Interviewer: The target is a bacterial phage gp6-like head-tail connector protein: MMYTIEQARNILRVDGSDNDEQITALVSAIPDYLTETTGYKAKDGVFSPVALTAGRFILWQWYYGENSDVDKVQRVIDCLLKALPAERAVNES

The starting nanobody, numbered sequentially along its chain, is: EVQLVESGGGLVQPGGSLRLSCAASGFTFSDYSMSWVRQAPGKGLEWIGRIFTSGTVLYNPSLESLVTISRDNSKNTLYLQMNSLRAEDTATYYCARVNVYEVVLLESADYWGQGTTVTVSS

Predicted structure:
Amino acid sequence: MMYTIEQARNILRVDGSDNDEQITALVSAIPDYLTETTGYKAKDGVFSPVALTAGRFILWQWYYGENSDVDKVQRVIDCLLKALPAERAVNES
Amino acid sequence: EVQLVESGGGLVQPGGSLRLSCAASGFTFSDYSMSWVRQAPGKGLEWIGRIFTSGTVLYNPSLESLVTISRDNSKNTLYLQMNSLRAEDTATYYCARVNVYEVVLLESADYWGQGTTVTVSS
């Protein structure tokens, strides 16, 4: 898992385990999102600092959804994703 | 041209089950995340869930116990299995291709199907 459940709770500022099922589902999908948007894949389960930083914003956006700052979060994520190493089948020519 | 065609809708009694299909063409289906979205009469869009290219699925938490999303890349087909249907599940159900450049889970689609209508009524 990209984050432990305790790390994910801390990122989201959530106390207790009532939302662990939802949080775990979101965390487990973040690597897929990074791969689909940038081609990025963690090496041997180790995520780069940029990937980990992007994942924190993605997790926050997905969990809170109702945040009035959606446009600002989107732009931060876009900037971070541009900085990730990418592995795409068709991204070179 | 990208095409998404939903099927399998119809009239079903409360407590019943229904499986919807979405046939995709005009793009490499296996390269794209896909989603299901529904719209009840007179209501806004409600996101049901997203299936990633890996097969990982994220569901709307309020619907997770009622629905199962799956895909068959060899048939270019997305599926939505619905169980224990209630009158409030009456809606038009849309298949959508995810716009990967949108971080928002809801309303992140770049192409939509025409929808298939499910009516839950006794």

Designer: All structures and outcomes here are computed predictions, with no experimental check.

Interviewer: What does the binder mutation F52→R do?

Designer: Predicted affinity falls sharply. F52, in CDR2, rests against target A29, D32, Y33 and E36, and with arginine the binder has no reliable placement. Despite the nearby acids, this helical surface seems to suit a nonpolar ring better than a flexible, charged chain.

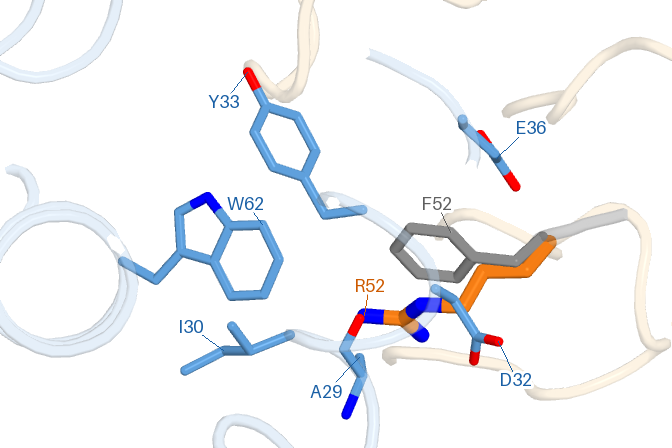
F52→R overlaid on the earlier pose near target A29, D32, Y33 and E36, with the old side chain gray, the new one orange and target residues blue. Throughout, dashed lines are the polar contacts of just the one model drawn; only those that persist from model to model count as bonds in the text.

Interviewer: And T56→M, in the same loop?

Designer: It brings a large fall in predicted affinity. T56 touches target A29 and hydrogen bonds to D32. Methionine has no hydroxyl to offer that bond, though without a dependable model of the complex the cause stays uncertain.

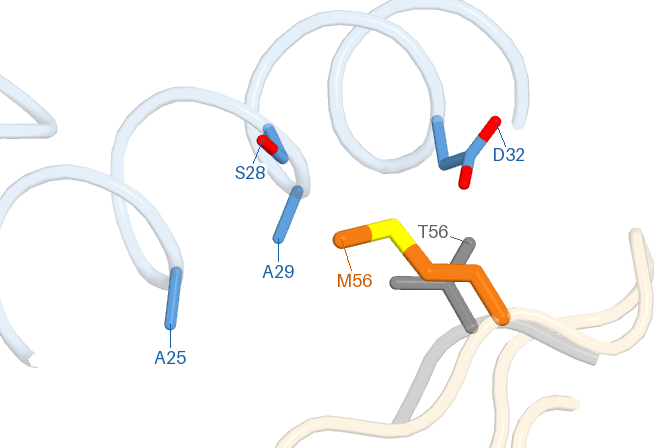
T56→M beside target A25, S28, A29 and D32.

Interviewer: What about R50→G/T56→Q?

Designer: Predicted affinity falls steeply, and no clear binding mode emerges. Binder R50 only grazes target Y33, but glycine could loosen CDR2, while glutamine replaces the threonine bonded to target D32. Either mutation could be responsible.

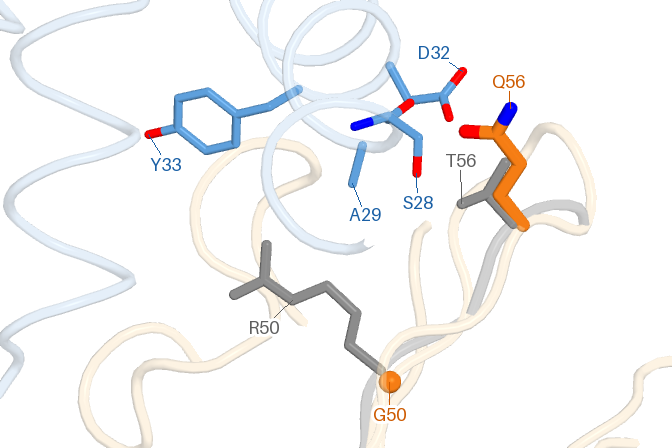
R50→G/T56→Q overlaid on the earlier pose, with target S28, A29, D32 and Y33.

Interviewer: In CDR3, how does Y101→P fare?

Designer: Predicted affinity falls a long way. The backbone of Y101 hydrogen bonds to target Q74, and the variant cannot be placed with confidence. Proline lacks an amide hydrogen and restricts the backbone, so it may distort this stretch.

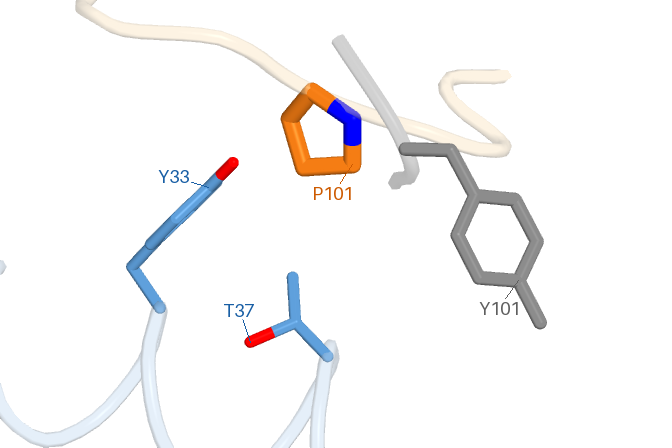
Y101→P overlaid on the earlier pose, near target Y33 and T37.

Interviewer: And Y101→L/E102→Q?

Designer: Predicted affinity holds about level, so the start remains the running best. Leucine keeps the backbone bond to target Q74, and glutamine, like glutamate, only brushes target Y33 and Q74. At binder position 101, the backbone appears to matter more than the ring.

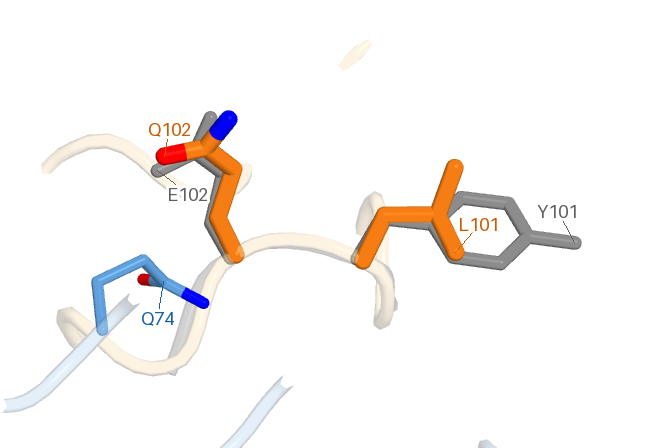
Y101→L/E102→Q with target Q74.

Interviewer: What happens with S54→M?

Designer: Predicted affinity falls. Methionine lies against target D32 where serine makes a hydrogen bond, and binder T53 loses a bond to target E36. Binder R50 gains a salt bridge to that glutamate and F52 reaches target W62, but these apparently do not compensate.

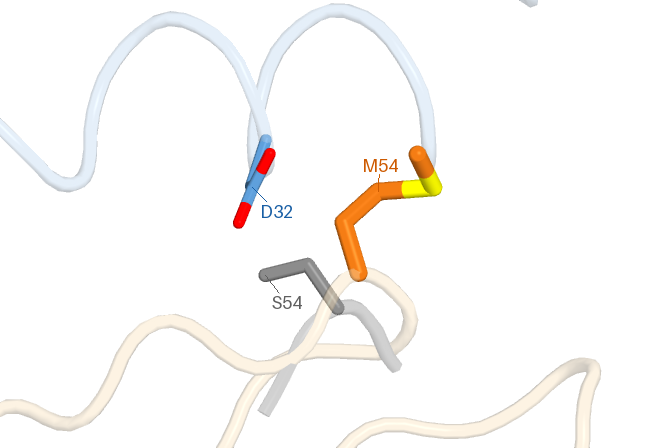
S54→M next to target D32.

Interviewer: How about F52→H/Y101→L?

Designer: There is a steep fall in predicted affinity, with no trustworthy pose. Since L101 is tolerated alongside Q102, histidine is the likelier cause. Its smaller, more polar ring may cover target A29 and Y33 less well.

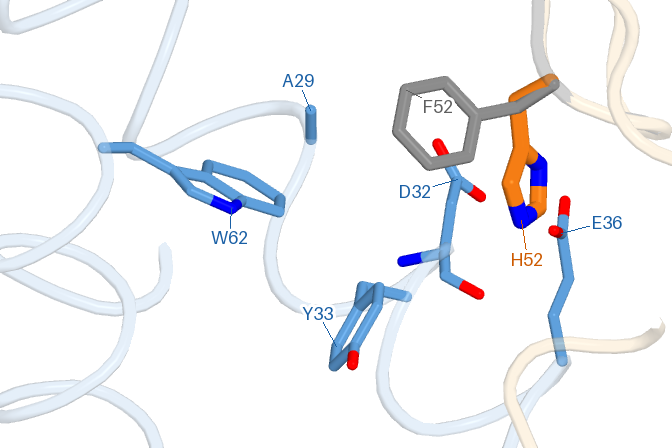
F52→H overlaid on the earlier pose, among target A29, D32, Y33, E36 and W62.

Interviewer: What comes of T56→H/E102→R?

Designer: Predicted affinity rises, making this the running best. H56 keeps contact with target A29 and trades the hydrogen bond to D32 for one to S28, which it also lies against. R102 only skims target Y33, V70 and Q74, while binder V104 now meets V70. The histidine's contacts are a plausible reason, but this step cannot separate the two mutations.

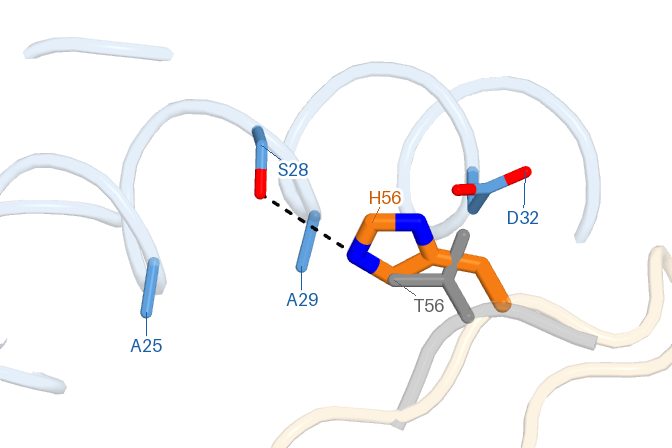
T56→H with target A25, S28, A29 and D32.

Interviewer: Building on that, what does R102→L/L105→P do?

Designer: Predicted affinity falls heavily, leaving no convincing complex. R102 has only glancing contacts, whereas L105 sits against target W62. Proline may both remove that hydrophobic contact and bend CDR3, although its effect is not isolated.

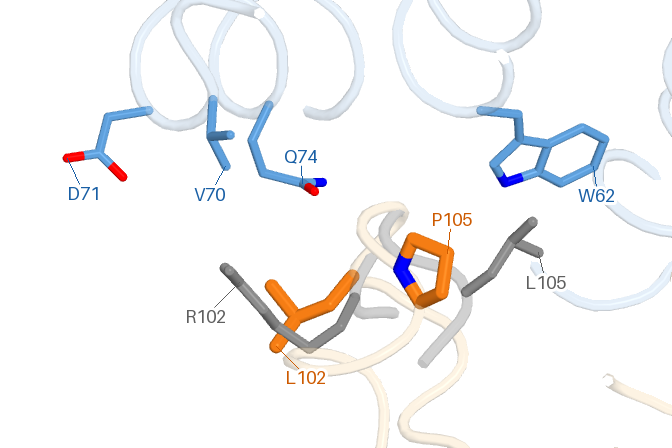
R102→L/L105→P near target W62, V70, D71 and Q74.

Interviewer: And L58→P?

Designer: Predicted affinity falls sharply. L58, in CDR2, covers a nonpolar patch formed by target A25, L26 and W62. The variant finds no reliable pose, perhaps because proline has less reach and disturbs the backbone.

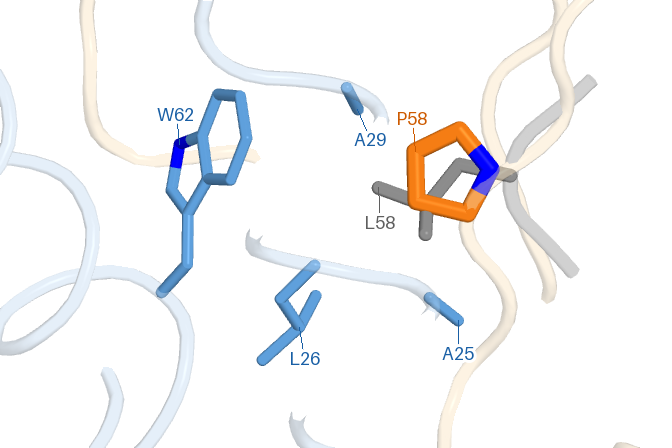
L58→P facing target A25, L26, A29 and W62.

Interviewer: What about F52→Y?

Designer: The fall in predicted affinity is large. Tyrosine adds only a hydroxyl to the ring lying on target A29, D32, Y33 and E36, yet the binder's placement becomes uncertain. The site may have no room or partner for that polar group.

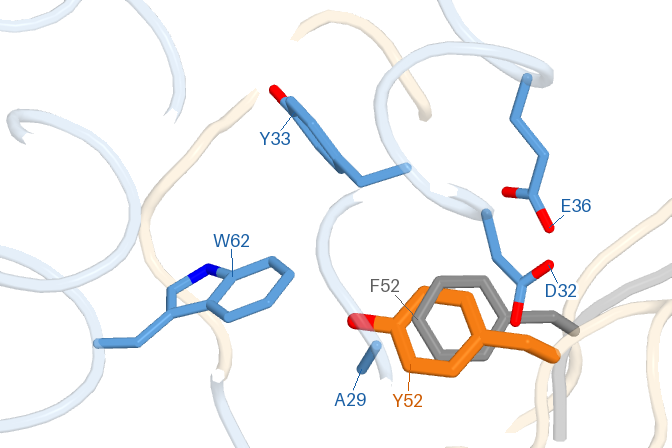
F52→Y among target A29, D32, Y33, E36 and W62.

Interviewer: How does V104→S turn out?

Designer: Predicted affinity rises, and S104 joins H56 and R102 in the running best. Valine leans on target V70, while serine just grazes target Q61. A small polar residue may suit this part of CDR3, but the contacts alone do not explain the gain.

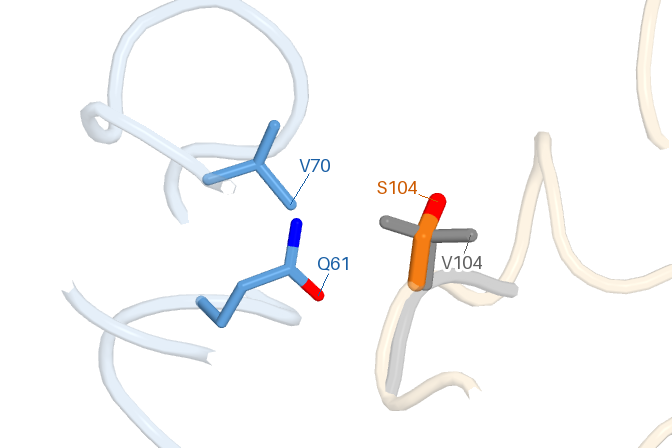
V104→S with target Q61 and V70.

Interviewer: What does R50→Y do?

Designer: Predicted affinity falls far. Both side chains merely brush target Y33. Elsewhere, binder E64 approaches the like-charged target E21, and binder R102 gains a salt bridge with target D71. Repulsion might contribute, or arginine might support the binder's loops, but neither is established.

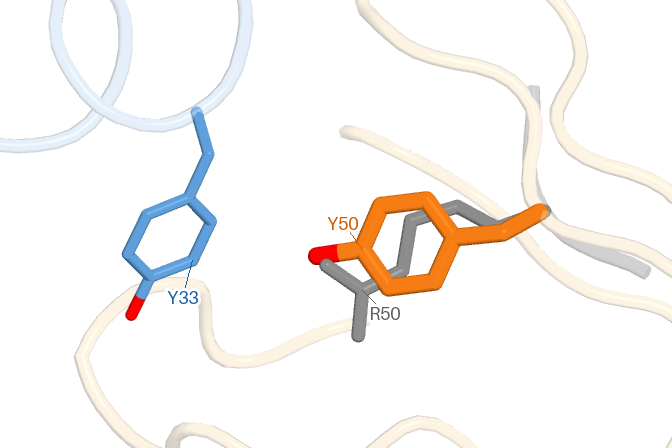
R50→Y beside target Y33.

Interviewer: And A109→L?

Designer: This step gives a rise in predicted affinity, so L109 is carried forward. Neither residue makes steady contact with the target, but binder S104 gains a backbone hydrogen bond to target Q61. Leucine may act indirectly by shaping CDR3.

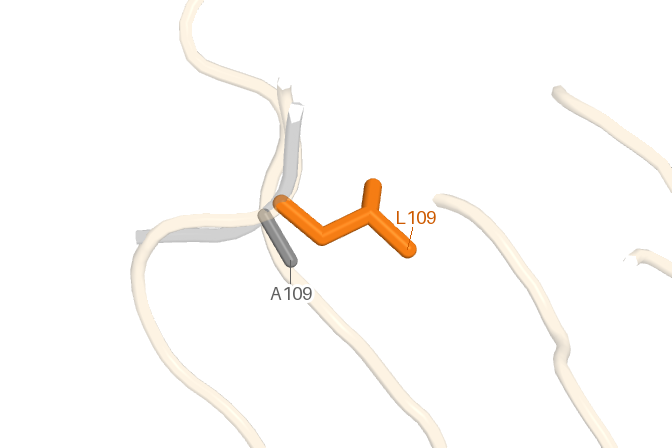
A109→L, with no target residue close enough to be drawn.

Interviewer: What is the result of L58→Y/S104→N?

Designer: Predicted affinity falls steeply. Y58 retains leucine's contacts with target A25, L26 and A29 but loses W62. N104 gives up the backbone bond to target Q61 for glancing contacts. Binder H56 also leaves target S28, while binder P61 meets target E21. Two larger side chains may be shifting the fit, and their effects cannot be separated.

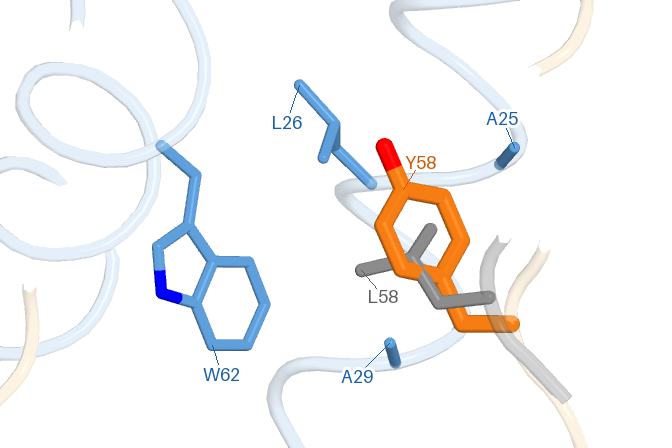
L58→Y facing target A25, L26, A29 and W62.

Interviewer: How about S33→T/S54→N?

Designer: Predicted affinity falls. T33, in CDR1, still hydrogen bonds to target E36, as N54 does to target D32, and binder R102 gains a salt bridge to target D71. The contacts offer no clear reason for the decline.

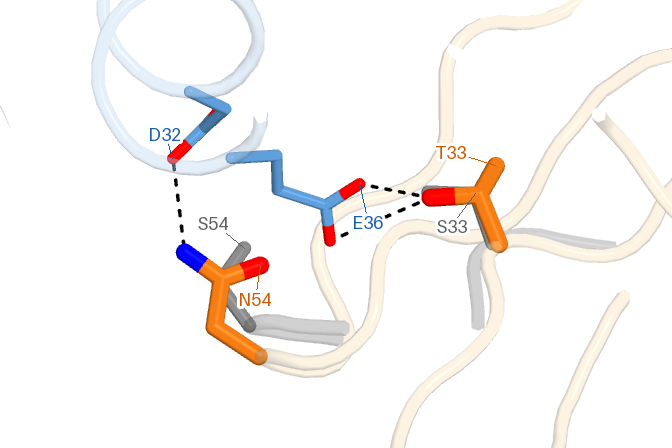
S33→T/S54→N with target D32 and E36.

Interviewer: What does F52→Y do on the current running best?

Designer: Again predicted affinity falls sharply. Tyrosine stays on target D32 and Y33 but loses A29, and binder S104 loses its bond to target Q61, although R102 pairs with target D71. This supports the idea that the hydroxyl keeps the ring from seating closely.

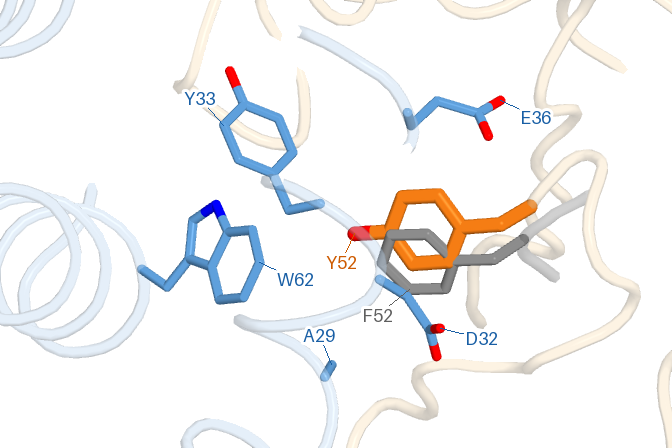
F52→Y near target A29, D32, Y33, E36 and W62.

Interviewer: And H56→W/V100→I?

Designer: A large fall in predicted affinity follows. Tryptophan touches target S28, A29 and D32, as histidine now does. Isoleucine keeps valine's backbone bond to target Y33 and its contacts with E36 and T37, and adds packing against Y33. However, binder S104 loses its bond to target Q61, and binder E107 nears the like-charged target D71. Extra bulk at either position may displace CDR3.

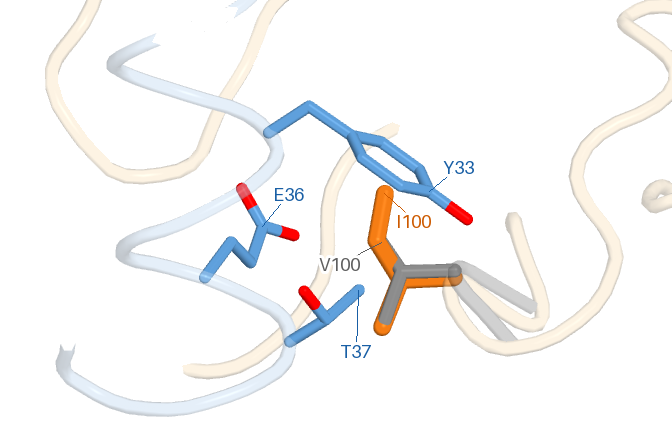
V100→I beside target Y33, E36 and T37.

Interviewer: What happens with S54→D/H56→Y?

Designer: Predicted affinity falls greatly, and no dependable pose remains. Aspartate puts a negative charge where serine bonds to target D32, so repulsion is plausible. Tyrosine may also fit less well than histidine against target S28 and A29.

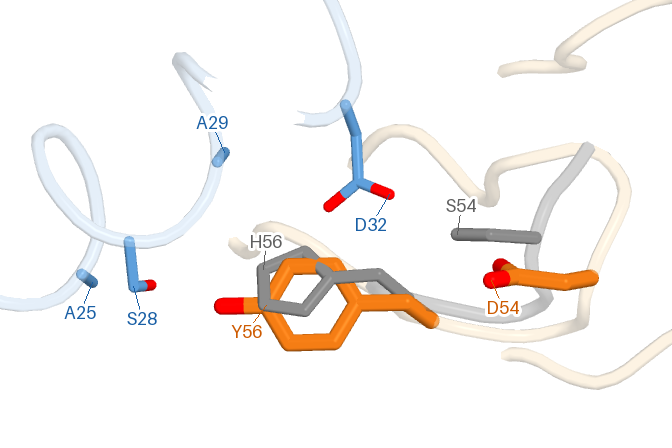
S54→D/H56→Y overlaid on the earlier pose, near target A25, S28, A29 and D32.

Interviewer: Which design is best overall?

Designer: The one carrying T56→H/E102→R/V104→S/A109→L, with a confidently modelled interface and predicted affinity far above the start: EVQLVESGGGLVQPGGSLRLSCAASGFTFSDYSMSWVRQAPGKGLEWIGRIFTSGHVLYNPSLESLVTISRDNSKNTLYLQMNSLRAEDTATYYCARVNVYRVSLLESLDYWGQGTTVTVSS

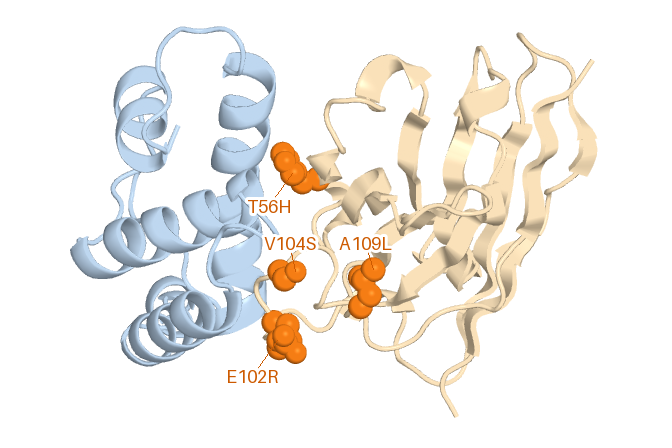
The whole final complex, with the target pale blue, the binder pale orange and side chains that differ from the start as orange spheres.

Interviewer: So what does this target want from a binder?

Designer: The predictions favor nonpolar side chains against its helices: binder F52 on target A29 and Y33, L58 on target A25, L26, A29 and W62, and L105 on that same tryptophan. Beside them, they favor small hydroxyl residues facing the acids, with binder S33 and T53 bonding to target E36 and S54 to target D32. Histidine is favored at binder position 56, at least together with R102.

In CDR3, the modelled interface relies on backbone bonds, from V100 to target Y33, Y101 to target Q74, V103 to target W62 and Q74, and S104 to target Q61. Binder V103 also nestles against target I58 and I77, and L109 seems to help from outside the interface.

The predictions disfavor polar or charged replacements for binder F52, methionine at 54 or 56, tyrosine at 50, and proline at 58 or 101. Paired mutations also cast doubt on proline at 105, an acid at 54 and larger rings at 56 or 58.